# Mutating a nanobody against a phosphopantetheine-binding protein

The target is a phosphopantetheine-binding protein from Pseudonocardiaceae.

Target sequence: MNTRDQVRLAWAEVLDVESVPDDVNFFELGGDSLLLIVLLERLNAFTERDLEAADLFQHSTVTAQVELLNSPETKRELVELGATNRRGLIGRARQGN

Starting nanobody, numbered sequentially along the chain: QVQLVESGGGVVQAGGSLRLSCAASGSTSGINRMAWYRQAPGNVRRLVAAISRRDGLTNYEDSVRGRFTISRDNAENTVSLQMNSLKPEDTAIYYCNVKVFSYALGGSSRSWGQGTQVTVSS

Here is the predicted structure of the unmutated complex.
């Protein structure tokens, strides 16, 4: 029901653990790319957003995913610090460097 | 490809009830979320209720909470919306929606029904 609780439960099930710290990277808790895709499926089941794998690579903690799911969807805004330029991935529009 | 067929719409007096049904067919194994949306004249289409396939968790728009109940039958790939205590402001075209997740593509796609009219008269 609460977004944070739903994200925590998805992580706990995917990683097969009893509880999940909110601010630790999924891959540091034993996650891998295959488990990330399972997590992606679980998260897509309870949100109106159409999440992609890139979203979870860029938002790799419970807190970051909760913030993503609760934020209004904004077109192609990237966090400049550390962000991968997604211009090549979307192909149809250029945002400039 | 998933095909969706809605039924159960119609005209009802305020305070009445209707039950909408949506049957999914085709490539249904990847469906992970089923939902009802509605669109009143001059407005955008908005979520009314959704249900997760895996855990059955539901989500409702605040204006329908306590009056509407979403449910699904996994064996028949059918989602229903029981609408009680209907109000004139519930008048809209109601659309069935499903999300289909593909592990191969790492993402979701959506399928929509054609919509069913619900009209609530005073």

All structures here are predicted, and each outcome reflects how a model scores the interface, not a measurement.

## p.Lys99Asn

The CDR3 mutation p.Lys99Asn scores far below the starting design, which remains the incumbent. The binder's Lys99 hydrogen-bonds to the target's backbone at Asn44, Thr47 and Arg49, where a helix gives way to a loop. It also packs against and bonds to the Asn44 side chain, and forms a salt bridge with Asp50. The variant has no reliable pose, probably because asparagine lacks the reach and charge to serve this cluster of oxygens.

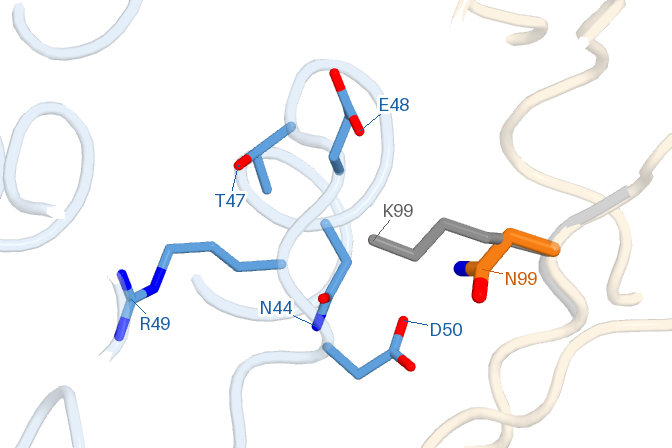
The p.Lys99Asn variant is overlaid on the earlier pose near target Asn44 and Thr47 to Asp50, with the old side chain gray, the new one orange and target residues blue. Here and below, any dashes link polar atoms that lie close in one sampled model; a bond that most other predictions lack is treated as absent in the text.

## p.Leu57Ile

With p.Leu57Ile in CDR2, the variant scores above the starting design and becomes the incumbent. Both side chains pack against the target's Gln6, but the pose shifts. The binder's framework Tyr37 gains a hydrogen bond to target Glu48, while its Asp55 approaches the like-charged target Glu13. The benefit may come from this reseating, since the local contact explains little.

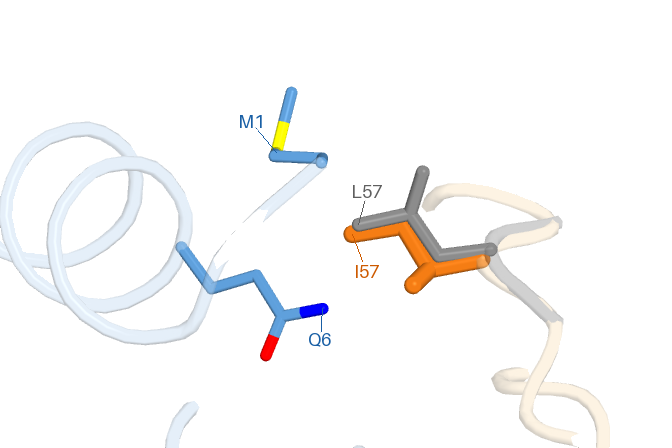
The p.Leu57Ile site is shown beside target Met1 and Gln6, with the old binder overlaid on the new pose.

## p.Asn32Ile + p.Tyr103Phe

Together, p.Asn32Ile + p.Tyr103Phe score above the incumbent and are carried forward. In CDR1, Asn32 hydrogen-bonds to the side chain and backbone of target Glu41 and rests on Ala45. Ile32 trades those bonds for packing along Glu41, Asn44 and Ala45. In CDR3, Phe103 keeps the tyrosine's contacts with target Ile37, Val38 and Glu41.

The pose moves again, and the binder's Ser108 gains a hydrogen bond to target Asp50. This helix face may suit nonpolar side chains, though neither mutation can be credited separately.

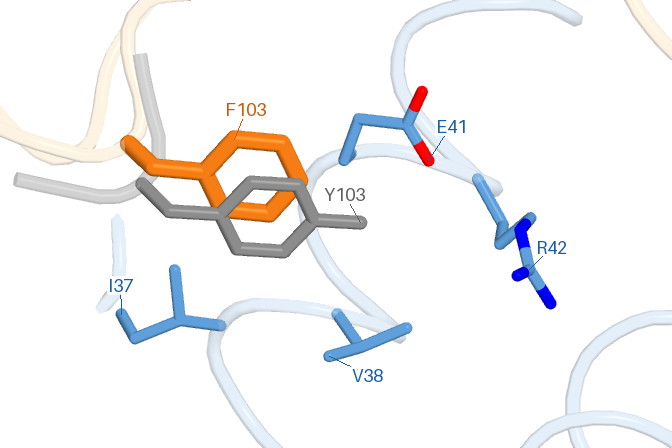
The p.Tyr103Phe mutation is shown with target Ile37, Val38, Glu41 and Arg42.

## p.Ile32Thr + p.Arg110Lys

The pair p.Ile32Thr + p.Arg110Lys scores far below the incumbent. Threonine offers less nonpolar surface than Ile32 presents to the target helix. In CDR3, Arg110 hydrogen-bonds to the backbone of target Glu48 and pairs with Asp50; lysine keeps the charge but lacks the broad guanidinium group. No dependable pose emerges, and either change could be responsible.

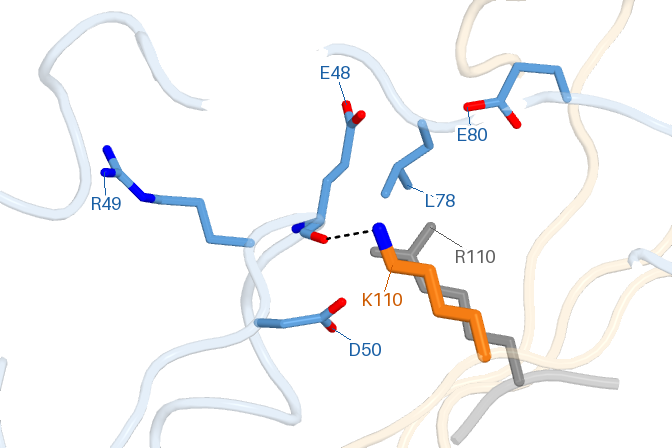
The p.Arg110Lys mutation appears with target Glu48, Arg49, Asp50, Leu78 and Glu80.

## p.Arg110His

On its own, p.Arg110His also scores far below the incumbent. The model cannot place the variant with confidence. Histidine is shorter than arginine and mostly neutral, so it probably cannot span the target's Glu48 backbone and Asp50 carboxylate. This time the loss belongs to position 110 alone.

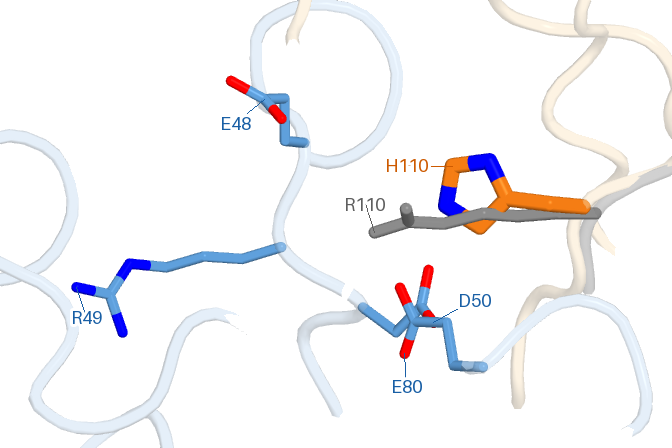
The p.Arg110His variant is overlaid on the earlier pose near target Glu48, Arg49, Asp50 and Glu80.

## p.Ile32Arg + p.Ser108Gln

Combining p.Ile32Arg + p.Ser108Gln gives a variant that scores far below the incumbent. Arginine puts a long, charged chain where Ile32 fits against the target helix, and glutamine lengthens the residue that bonds to target Asp50. Either might crowd the interface, but the pose is too uncertain to tell.

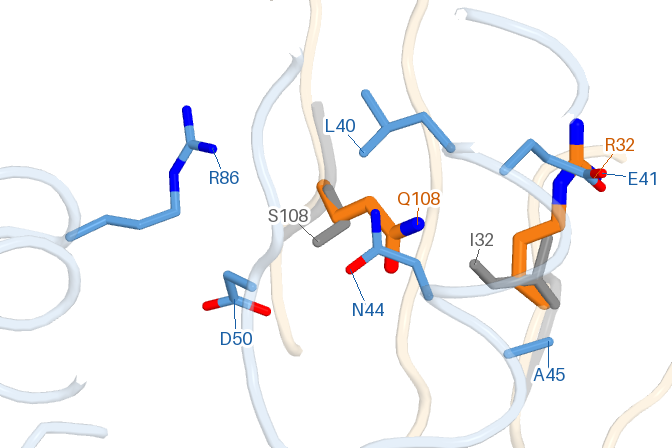
The p.Ile32Arg + p.Ser108Gln variant is overlaid on the earlier pose near target Leu40, Glu41, Asn44, Ala45, Asp50 and Arg86.

## p.Ile32Asn + p.Phe101Tyr

The variant carrying p.Ile32Asn + p.Phe101Tyr scores far below the incumbent. Asn32 recovers its hydrogen bonds to target Glu41 but gives up packing on Asn44. In CDR3, Phe101 lies against target Ile37, Leu40 and Glu41, whereas Tyr101 replaces the Ile37 packing with a backbone hydrogen bond. The bond from binder Ser108 to target Asp50 also disappears. The new hydrogen bonds apparently do not repay what is lost.

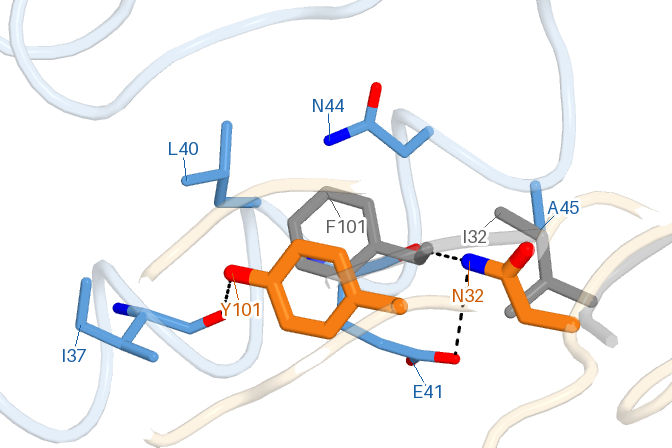
The p.Ile32Asn + p.Phe101Tyr mutations are shown with target Ile37, Leu40, Glu41, Asn44 and Ala45.

## p.Asp55Thr + p.Arg110Glu

With p.Asp55Thr + p.Arg110Glu, the design scores far below the incumbent. Threonine removes a CDR2 negative charge near target Glu13, which might be expected to help. Glutamate, however, puts a negative charge where Arg110 pairs with target Asp50. That reversal is the likelier cause, given the histidine result, but the variant has no trustworthy pose and leaves Thr55 unjudged.

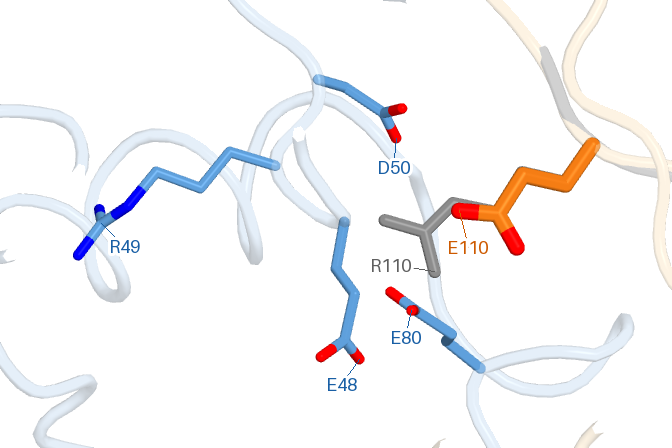
The p.Arg110Glu mutation is shown near target Glu48, Arg49, Asp50 and Glu80, with the variant overlaid on the earlier pose.

## p.Phe101Tyr

Alone, p.Phe101Tyr scores below the incumbent. The ring still packs on target Leu40 and Glu41 and again exchanges Ile37 packing for a backbone hydrogen bond. Bringing a hydroxyl into this largely nonpolar patch may cost more than the bond returns. The drop is smaller than with p.Ile32Asn included, suggesting that isoleucine is the better residue at 32 in this setting.

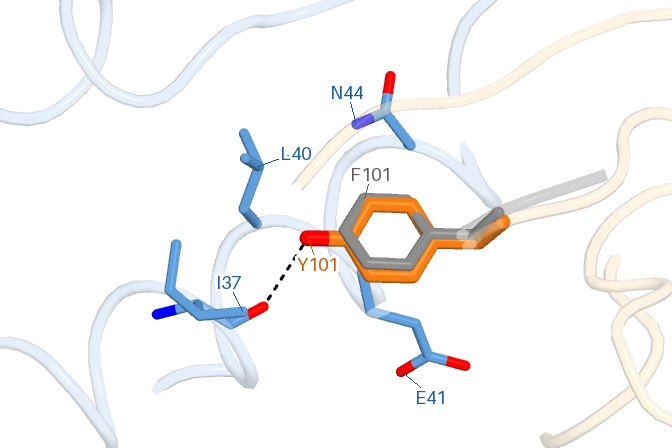
The p.Phe101Tyr mutation appears beside target Ile37, Leu40, Glu41 and Asn44.

## p.Lys99Phe

The mutation p.Lys99Phe scores far below the incumbent. Phenylalanine supplies bulk but cannot donate Lys99's hydrogen bonds to the target backbone or pair with Asp50, and no credible pose results. With both a polar and an aromatic replacement faring poorly, the site seems to need an amino group on a long, slender chain.

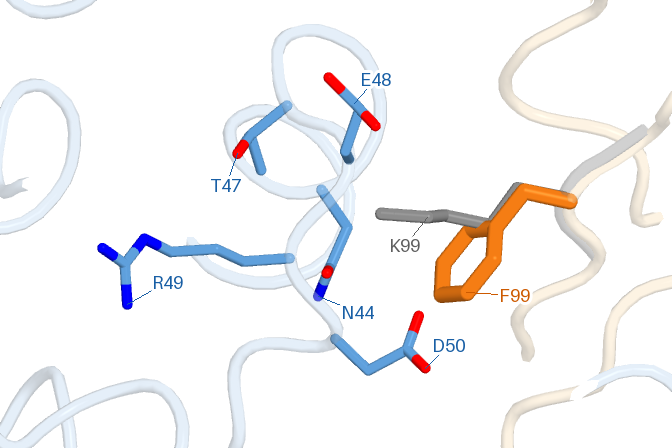
The p.Lys99Phe variant is overlaid on the earlier pose near target Asn44 and Thr47 to Asp50.

## p.Ile57Lys

Introducing p.Ile57Lys yields a variant that scores far below the incumbent. In the incumbent's current pose, Ile57 nestles against target Met1, Gln6 and Phe46. The variant's placement is uncertain, but a charged, flexible lysine is plausibly a poor match for this mostly hydrophobic patch, which accepts leucine and isoleucine.

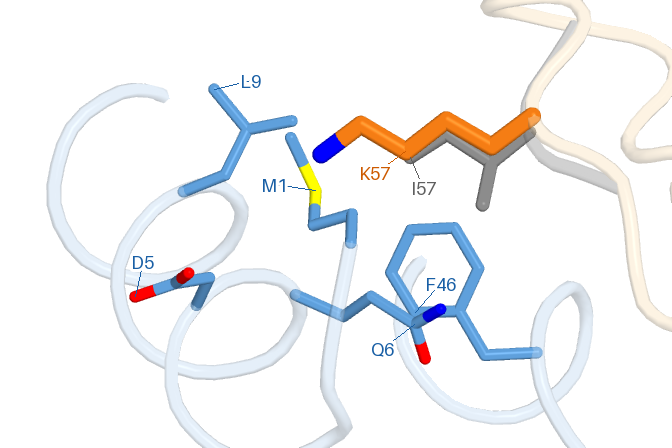
The p.Ile57Lys variant is overlaid on the earlier pose near target Met1, Asp5, Gln6, Leu9 and Phe46.

## p.Ser52Arg + p.Lys99Ile

The double mutant p.Ser52Arg + p.Lys99Ile scores far below the incumbent. The small Ser52 in CDR2 sits against target Ala45 and Phe46, where arginine may not fit. Isoleucine cannot reproduce Lys99's polar contacts. The model finds no convincing pose, and since losing the lysine could explain that alone, little is learned about position 52.

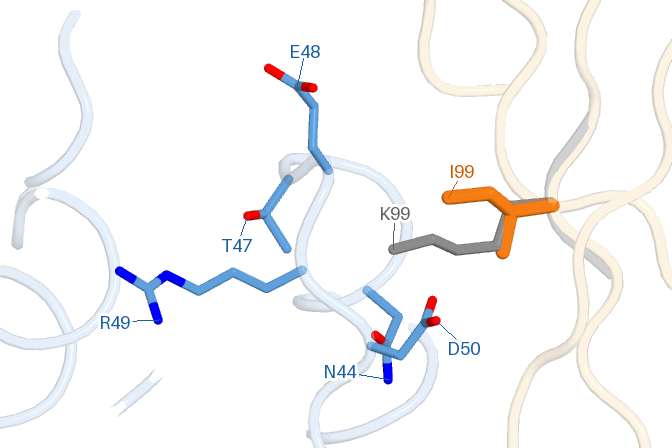
The p.Lys99Ile mutation is shown near target Asn44 and Thr47 to Asp50, with the variant overlaid on the earlier pose.

## p.Ile57Ser + p.Lys99Val

Paired, p.Ile57Ser + p.Lys99Val score far below the incumbent. Serine removes most of the side chain that covers target Met1, Gln6 and Phe46, while valine offers no donor to the backbone around target Thr47. The pose is unresolved, and the two effects cannot be separated.

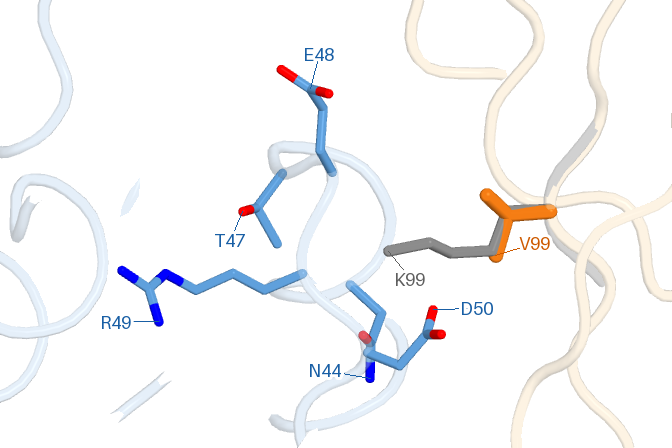
The p.Lys99Val mutation is shown near target Asn44 and Thr47 to Asp50, with the variant overlaid on the earlier pose.

## p.Arg33Leu + p.Gly106Gln

The variant with p.Arg33Leu + p.Gly106Gln scores far below the incumbent. In CDR1, Arg33 hydrogen-bonds to the target backbone at Ala45, Phe46 and Thr47 and packs on Ala45 and Thr47. Leucine cannot make those bonds. Gly106 in CDR3 only grazes target Leu40, so glutamine adds polar bulk near a hydrophobic surface. Either change might explain why no reliable pose is found.

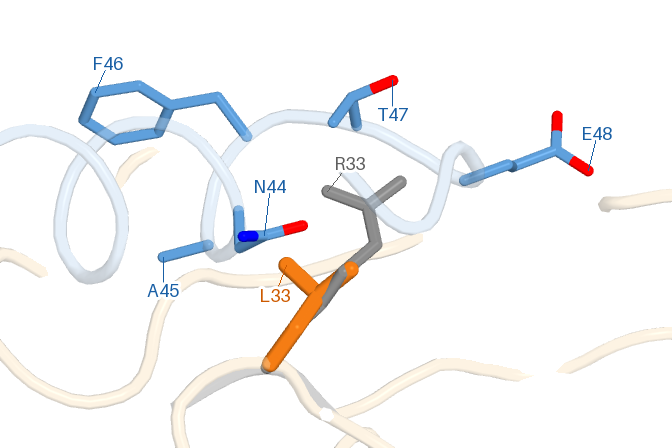
The p.Arg33Leu mutation is shown near target Asn44 to Glu48, with the variant overlaid on the earlier pose.

## p.Gly106Leu + p.Ser108Asn

The combination p.Gly106Leu + p.Ser108Asn scores far above the incumbent and replaces it. Where glycine offered almost no contact, Leu106 packs against target Ile37. Asn108 keeps serine's hydrogen bond to target Asp50, and also bonds to and packs on Asn44.

Meanwhile, the binder's Phe101 leaves target Ile37, and its Lys99 loses the Asp50 salt bridge while retaining its backbone bonds. That bridge thus appears dispensable here. Both mutations plausibly match their surroundings, one hydrophobic and one polar, but their shares of the gain are unknown.

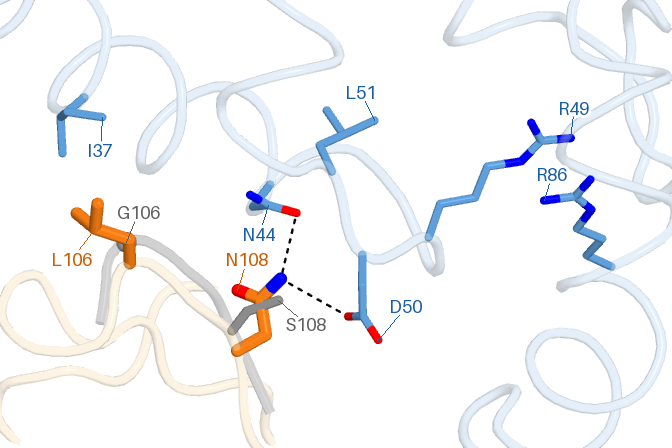
The p.Gly106Leu + p.Ser108Asn mutations appear with target Ile37, Asn44, Arg49, Asp50, Leu51 and Arg86.

## p.Arg33Phe + p.Asp55Leu

Against the new incumbent, p.Arg33Phe + p.Asp55Leu scores far below. Phenylalanine cannot supply Arg33's hydrogen bonds to the backbone of target Ala45 and Phe46. Asp55 now packs on target Leu9 and remains near Glu13, so leucine looks chemically reasonable there. The pose is uncertain, and suspicion falls on losing Arg33, although that change is not tested alone.

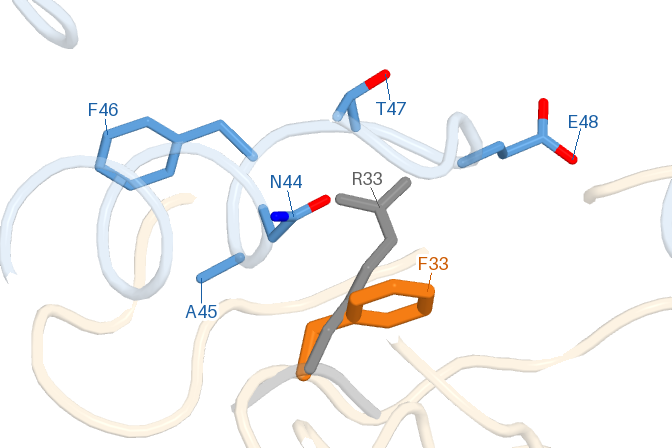
The p.Arg33Phe mutation is shown near target Asn44 to Glu48, with the variant overlaid on the earlier pose.

## p.Ile32Lys + p.Phe103Tyr

With p.Ile32Lys + p.Phe103Tyr, the variant scores far below the incumbent. Lys32 forms a salt bridge with target Glu41 and still touches Ala45, but loses the packing on Asn44. Tyr103 keeps the contacts with target Ile37 and Glu41 and adds a hydrogen bond to Glu41. The binder's Lys99 regains its bridge to Asp50, while its Asp55 leaves target Leu9.

These contacts do not readily explain so large a drop. Exposed polar bonds, which compete with water, may be worth less than the lost packing.

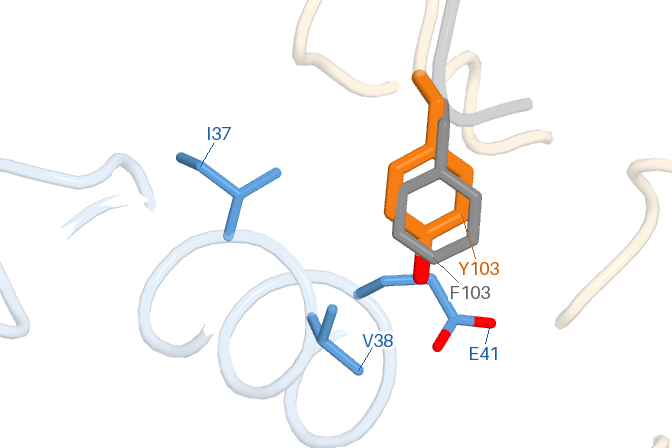
The p.Phe103Tyr mutation is shown with target Ile37, Val38 and Glu41.

## The best design

The best design carries p.Asn32Ile + p.Leu57Ile + p.Tyr103Phe + p.Gly106Leu + p.Ser108Asn. It scores far above the starting nanobody, and its interface is predicted with confidence.

Final sequence: QVQLVESGGGVVQAGGSLRLSCAASGSTSGIIRMAWYRQAPGNVRRLVAAISRRDGITNYEDSVRGRFTISRDNAENTVSLQMNSLKPEDTAIYYCNVKVFSFALLGNSRSWGQGTQVTVSS

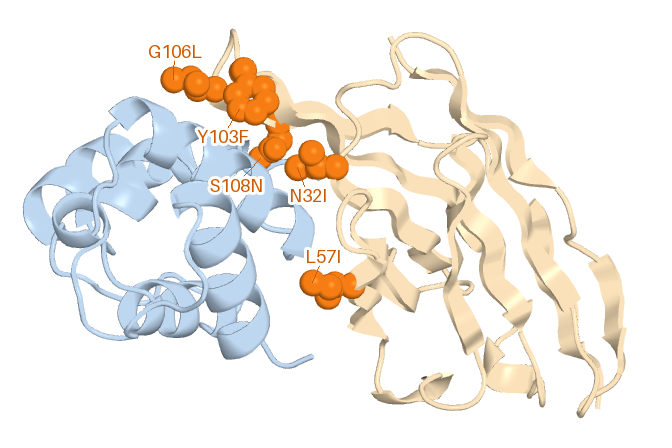
The final complex is shown with the target pale blue, the binder pale orange and the side chains that differ from the start as orange spheres.

## What the target wants from a binder

At the target's helix end and loop, from Asn44 to Asp50, the predictions favor long, positively charged hydrogen-bond donors. The binder's Lys99 and Arg110 have the firmest support, with Arg33 implicated only through paired mutations. All of them reach backbone atoms, and Asn108 adds a compact polar link between target Asn44 and Asp50.

Along the target helix from Ile37 to Ala45, the predictions favor nonpolar packing, supplied by binder Ile32, Phe101, Phe103 and Leu106, although only Phe101 is tested in isolation. The patch at target Met1, Gln6 and Phe46 likewise suits a branched hydrophobic residue, with isoleucine preferred at binder position 57. Binder Tyr37 and Leu47 meet target Glu48, and Arg54 pairs with target Glu13, but their importance is untested.

The predictions disfavor replacing Lys99 or Arg110, placing a charge at 57 and adding a hydroxyl at 101. They also argue against trading packing for polar bonds to target Glu41, since the variants that do so score far below the incumbent.